The antibody Fv covered a patch of strands, short helices and loops on the C2 tensin-type domain of the human phosphatase TPTE2, a surface where acidic and basic side chains lay among prolines and aromatic rings. All structures and binding outcomes here were computed, not measured.

Target sequence: RRILFIKRFIIYSIRGDVCDLKVQVVMEKKVVFSSTSLGNCSILHDIETDKILINVYDGPPLYDDVKVQFFSSNLPKYYDNCPFFFWFNTSFIQNNRLCLPRNELDNPHKQKAWKIYPPEFAVEILFGEK

Starting Fv: VH: QVQLQESGPGLVKPSETLSLTCTVSGFSGDFSPAHWVRQAPGKGLEWLGVIIAPVITLYNTPFTSRLTISVDTSKNQFSLKLSSVTAADTAVYYCARLYNRVIAHWGQGTLVTVSS VL: EIVLTQSPDFQSVTPKEKVTITCRASQSVGDDLHWYQQKPDQSPKLLIKHASELQSGIPSRFSGSGSGTDFTLTINSLEAEDAATYYCQQRFYETYTFGQGTKLEIK

Predicted starting complex, target first:
């Protein structure tokens, strides 16, 4: 069992009008982190590069299977009632980094979503061990 | 004002590796997806590939075995390597970056000739 | 693999005339179809994005229309500086495609 902590999310090539992006992390069917809690993260919209950076403060320890879900009022919902999401297992994370292109993200990998998510859409997570 | 400048050898021998660098200047932002596009003399534009994030690339199908695109974020540079070149790879090579969700910033291009 | 076919390949035109260039995709690309202008010995310049949105700084005589598989670039009153090659480009699929180009020359 490898224990990791999320330090940063980077969302590449997201629409410039997405201003309310929220993230939830689910482990063992429970939400263990939410960006809507006061003081637990900071969110930067880099409009010039079309990115969102989410810096996580004091994130929970993560292990085994982890689900990450993103929400925004400006994005359509698809399966699982959210715009995009994915799963990972902490034991397969190499170099404390996970990088998922459009075709590896749940919902954006579907062609019906490609009018919303361009081919350059991707999510990156930087991890720490403490 | 963002500027992109391609650099590298203008002449490459057949079977060797073509290597180019694109330097981005006049830009205060962080990394954004970057593309390479080429144009053979008298021909149309041909997309080669994109680096979406430091470790995520997509390549045009004919180039998947020969093409490597990478980035050095500390130098604001990205690069192209095309192995096993032939005369068919003679072209003007452009680097380009996304802006506002479209490919909008282009370098001036650099001619690379493949000849013995 | 998506093929973009432009028509015509070449056209000789008189200033002040209306010019229409078409681009047909072999499969639907939604509205993710963009138009570029390239003058001799210059890099491409973005004209129209997402089928119909005029890029900032581009003269209003340029317009685009269409969706799905059939797209049109229109120049309403051609000017001498519009002599160039025009390319359509799709980025809906993971392999990006340019059309073969349409060259416009001034009579």

Binder residues carry HC (heavy chain) or LC (light chain), and residues without a prefix belong to the target. Numbering is sequential along each chain.

## HC S28H + HC F31D + LC F92S + LC Y96N

Against the target, these four changes made for a far worse predicted binder, and the starting design remained the parent sequence. In the parent, HC S28 grazed E48, while HC F31 lay against Y12 and made a backbone hydrogen bond to K51. LC F92 rested on Q111 and W114, and LC Y96 covered P119 and hydrogen-bonded to E120. The mutant could not be placed reliably. Removing three contacting rings may have cost too much packing, but no single change could be blamed.

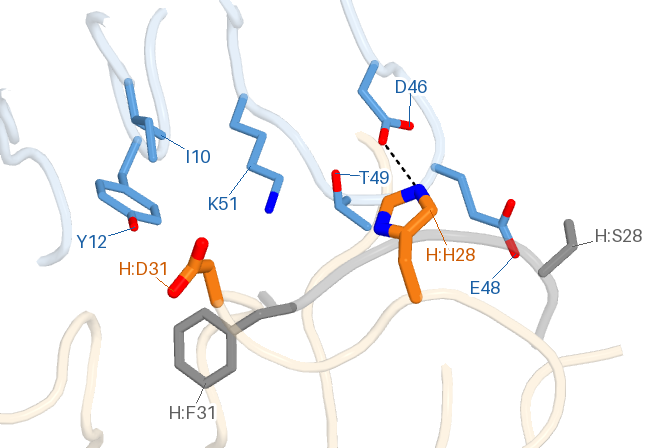
HC F31D and HC S28H near Y12, E48 and K51, with old side chains gray, new ones orange and target residues blue. Each close-up shows one of several predicted models, with close polar atoms joined by dashes; only those that persist from model to model count as bonds in the text.

## HC N100R

Applied to this binder, HC N100R was predicted to be slightly beneficial, and the mutant became the parent sequence. This CDR-H3 position kept its backbone hydrogen bond to D50 and added a salt bridge with E48, while neighboring HC R101 settled against D50. Arginine's length and positive charge probably suited this acidic stretch.

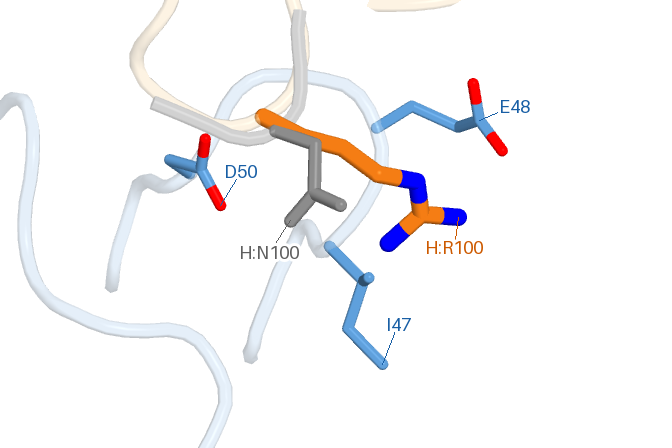
HC N100R beside I47, E48 and D50.

## HC I52L + HC I56Y + LC F92V + LC Y96F

With these changes made, the Fv was predicted to bind far worse, so the parent sequence stood. In CDR-H2, HC I52 had leaned on E120, and HC I56 on C99 and P101. In CDR-L3, valine removed the ring beside W114, and phenylalanine lacked the hydroxyl that could bond to E120. Altered shape and a lost polar partner were plausible causes, though no dependable model of the complex emerged.

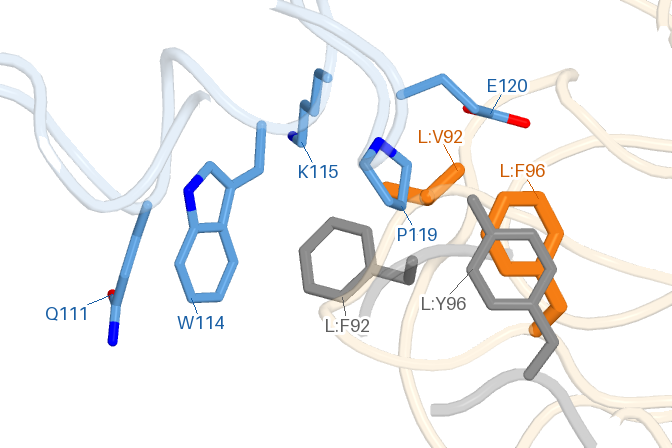
LC F92V and LC Y96F with Q111, W114, P119 and E120.

## HC G29V + HC D30S + HC F31D + HC A34L

For this CDR-H1 mutant, expected binding was on par with that of the parent sequence, which was retained. HC S30 replaced the salt bridge to K51 with a backbone hydrogen bond, and HC D31 lay against T49 instead of Y12. Neither HC V29 nor HC L34 held a lasting contact. Other CDR-H1 packing was lost, but HC I52 reached Y12, HC L58 met P119 and LC R91 met P118, so gains may have offset losses.

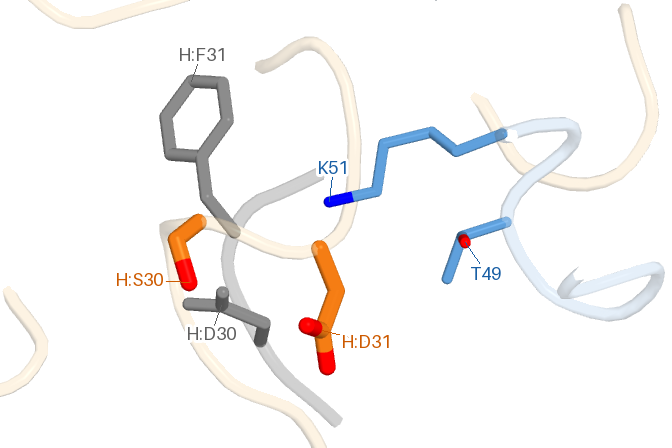
HC D30S and HC F31D near T49 and K51, with the old binder laid onto the new pose.

## HC I56K + HC Y99K + HC R101W + LC F92L

This combination made for a much poorer binder in the prediction and was dropped. It put a charge where HC I56 had met C99 and P101, replaced the lightly engaged HC Y99, and removed the LC F92 ring. Tryptophan also displaced HC R101, which had touched R15, D50, I116 and P118. With no trustworthy placement of the mutant, the cause remained unresolved.

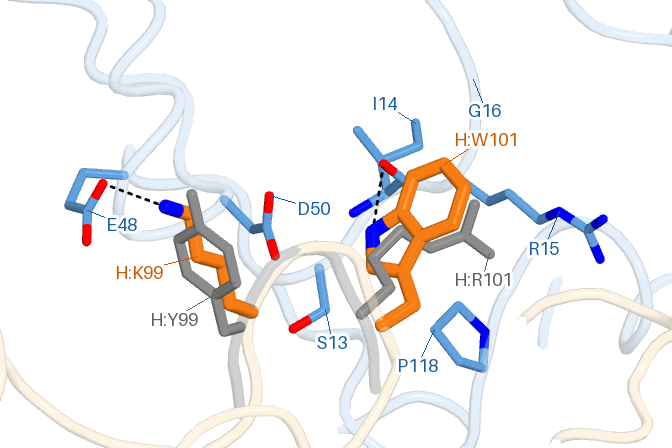
HC R101W and HC Y99K among R15, E48, D50 and P118.

## LC D32Y

On its own, LC D32Y was predicted to be highly detrimental, and the parent sequence was kept. The CDR-L1 aspartate had no stable partner, whereas tyrosine lay along K115 and hydrogen-bonded to its backbone. Elsewhere, however, HC D30 lost its salt bridge to K51 and HC P33 left E120. The local gain may have come at the expense of the heavy chain's fit.

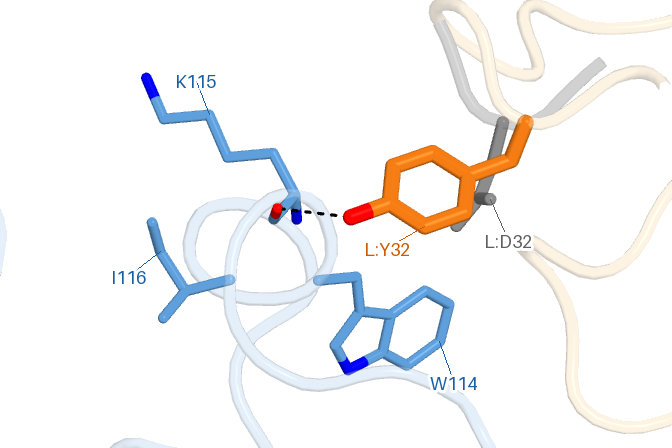
LC D32Y next to W114, K115 and I116.

## HC G29L + HC D30S + LC R91S + LC Y96R

Once these changes were made, the Fv was modelled to bind about equally well, and they were not carried forward. HC L29 found no regular partner, and HC S30 exchanged the K51 salt bridge for hydrogen bonds to D46 and K51. LC S91 gave up the salt bridge to E120, but LC R96 formed one, suggesting that either position could supply the positive charge.

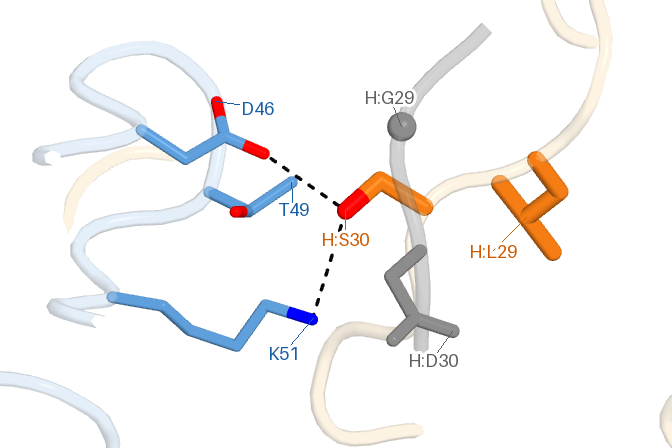
HC D30S and HC G29L with D46, T49 and K51.

## LC F92Y

For LC F92Y, binding was expected to be far weaker than that of the parent sequence, which stayed in place. Phenylalanine had nestled against Q111 and W114, with its backbone bonded to R102. Tyrosine added only a hydroxyl, yet the mutant had no convincing bound arrangement. The contacts did not explain so large a drop.

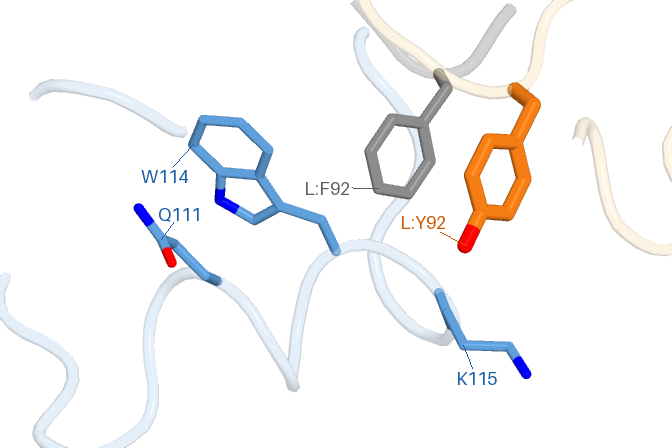
LC F92Y beside Q111, W114 and K115.

## HC L98Y + LC D32Y + LC F92Y + LC Y96Q

Together, these changes made for a better predicted binder, which became the parent sequence. Where HC L98 had touched only E120, tyrosine also reached S13 and D50 and hydrogen-bonded to the latter. LC Y32 again engaged K115, LC Y92 held on to R102 and W114, and LC Q96 kept P119 but released E120. LC E94 gained a salt bridge with R102, although the heavy chain lost backbone hydrogen bonds to D50 and K51.

Two changes that had each been very harmful alone were thus part of an improvement. HC L98Y or LC Y96Q may have altered how the Fv sat, but neither was tested separately.

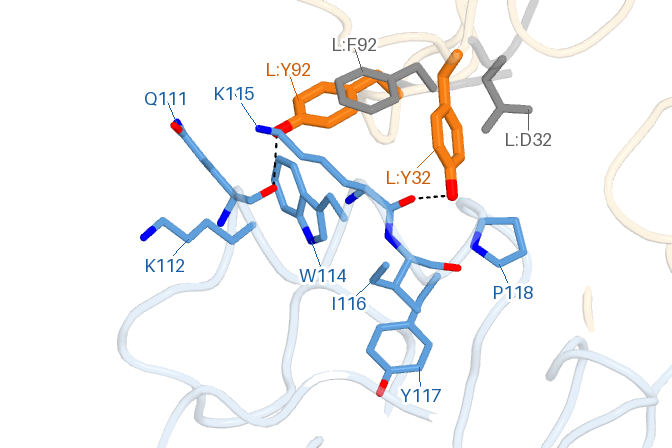
LC F92Y and LC D32Y around Q111, W114, K115 and I116.

## HC F31D

Applied to the new parent sequence, HC F31D was predicted to be detrimental and was discarded. The phenylalanine now only skimmed T49 and K51, and aspartate only skimmed Y12 and K51. Such faint contacts explained little. The heavy chain gained contacts elsewhere, while LC R91 and LC E94 lost packing against P119 and N103, respectively, so the cost may have been indirect.

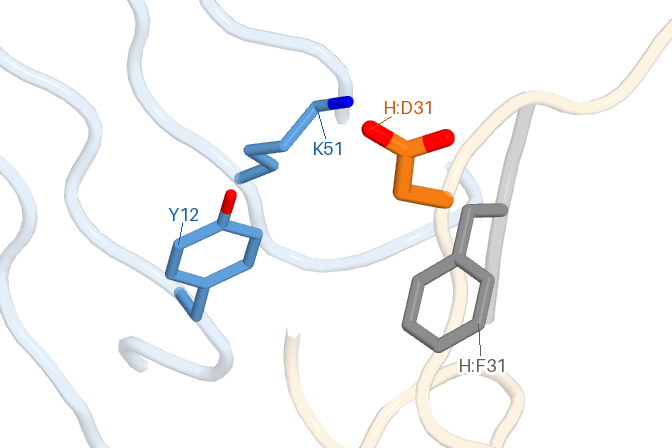
HC F31D near Y12 and K51.

## HC R101G + LC G30S

With this pair in place, the Fv was predicted to bind better, and both changes entered the parent sequence. HC R101 had pressed against P118 and R15, bringing two positive charges together, whereas glycine merely brushed D50. LC S30 came lightly against K115, where glycine had made no consistent contact. Relief of repulsion was a plausible reason, though the two changes were not isolated.

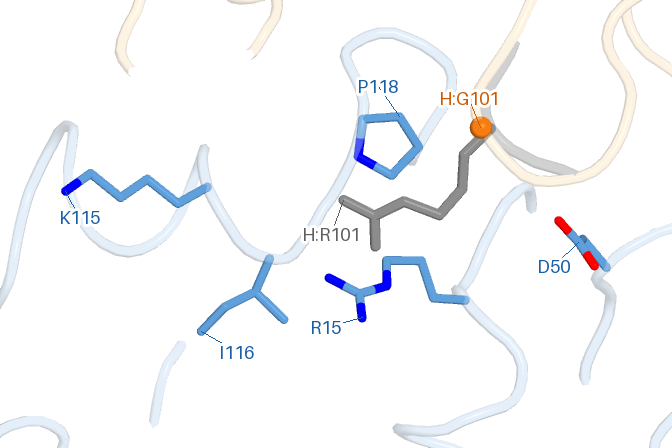
HC R101G with R15, D50 and P118.

## HC F27T + HC I56W + HC L58M + LC Y92G

For this mutant, expected binding was far weaker, leaving the parent sequence unchanged. HC F27 had rested on T49 and HC I56 on C99, with HC L58 just reaching P119. LC Y92 had covered Q111 and W114 and hydrogen-bonded to the Q111 backbone. No reliable complex was obtained, so the loss of two rings and crowding by tryptophan were only possible explanations.

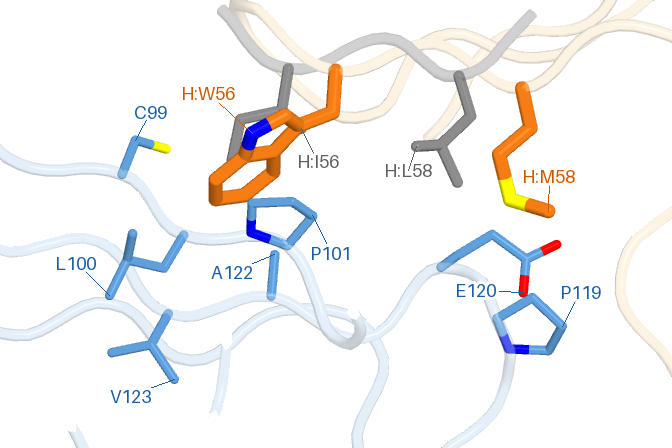
HC I56W and HC L58M near C99, P101 and P119.

## LC Y32D

Against the target, the reversion LC Y32D made for an essentially unchanged predicted binder, and the parent sequence kept its tyrosine. Aspartate lost both the packing and the hydrogen bond at K115. Other contacts shifted, with HC I52 gaining A122 and HC L58 gaining P101 while HC F31 left Y12. The tyrosine's hold on K115 therefore seemed dispensable in this background.

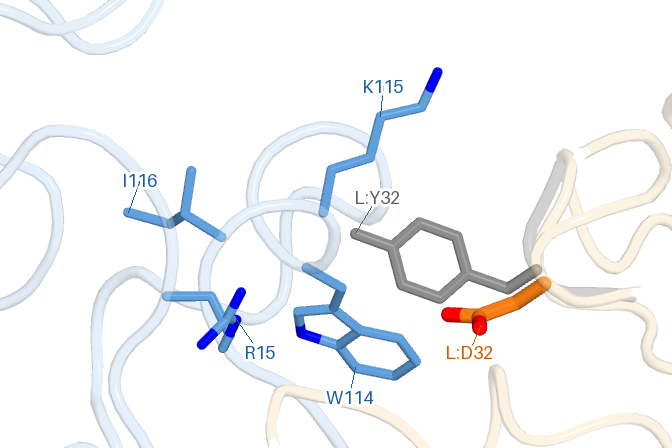
LC Y32D with R15, W114, K115 and I116.

## HC F31L + LC E94T

Applied together, these changes were predicted to be probably detrimental, and were not adopted. Leucine lost the contact HC F31 had made with Y12. LC E94 had formed a salt bridge with R102 and lain against N103, whereas the shorter, neutral threonine hardly reached either. Either loss could have contributed.

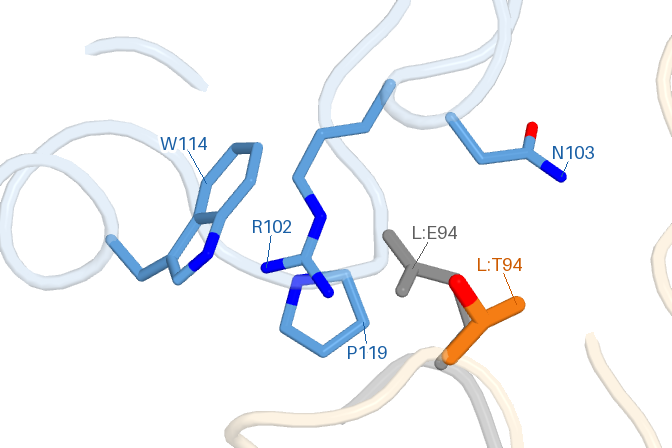
LC E94T beside R102, N103 and P119.

## The final sequence and the target's preferences

The best design carried HC L98Y + HC N100R + HC R101G + LC G30S + LC D32Y + LC F92Y + LC Y96Q. It was predicted to bind far better than the start, with a confidently modelled interface.

Final Fv: VH: QVQLQESGPGLVKPSETLSLTCTVSGFSGDFSPAHWVRQAPGKGLEWLGVIIAPVITLYNTPFTSRLTISVDTSKNQFSLKLSSVTAADTAVYYCARYYRGVIAHWGQGTLVTVSS VL: EIVLTQSPDFQSVTPKEKVTITCRASQSVSDYLHWYQQKPDQSPKLLIKHASELQSGIPSRFSGSGSGTDFTLTINSLEAEDAATYYCQQRYYETQTFGQGTKLEIK

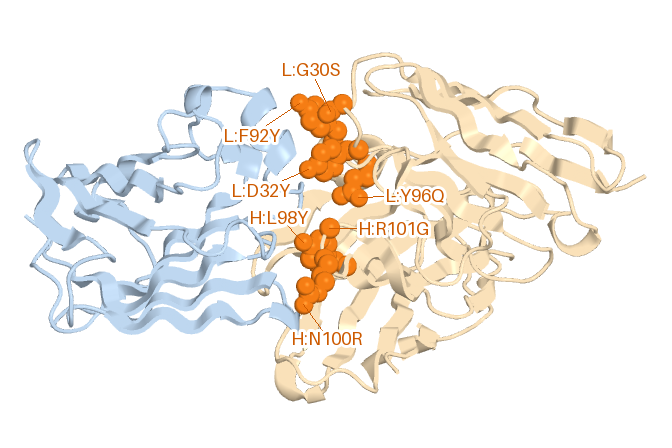
The final complex, with the target pale blue, the binder pale orange and side chains that differ from the start as orange spheres.

The predictions favored polar partners for the target's acidic residues: a positive charge at LC 91 and histidine at HC 35 for E120, and tyrosine at HC 98 reaching D50. Arginine at HC 100 helped slightly, and ended up bonded to the I47 backbone. Around these, the preferred design placed phenylalanine at HC 31 against Y12, aliphatic side chains at HC 55 and HC 56 against C99, an acid at LC 94 facing R102, and an aromatic ring at LC 92 against Q111 and W114.

Every mutant that removed that ring or put a bulky or charged residue at HC 56 was predicted to bind far worse, though always alongside other changes. The predictions also argued against introducing aspartate alone at HC 31 and, more tentatively, against a positive charge at HC 101 beside R15. Tyrosines at LC 32 and LC 92 were accepted only in combination, so they are best judged together with the changes that accompanied them.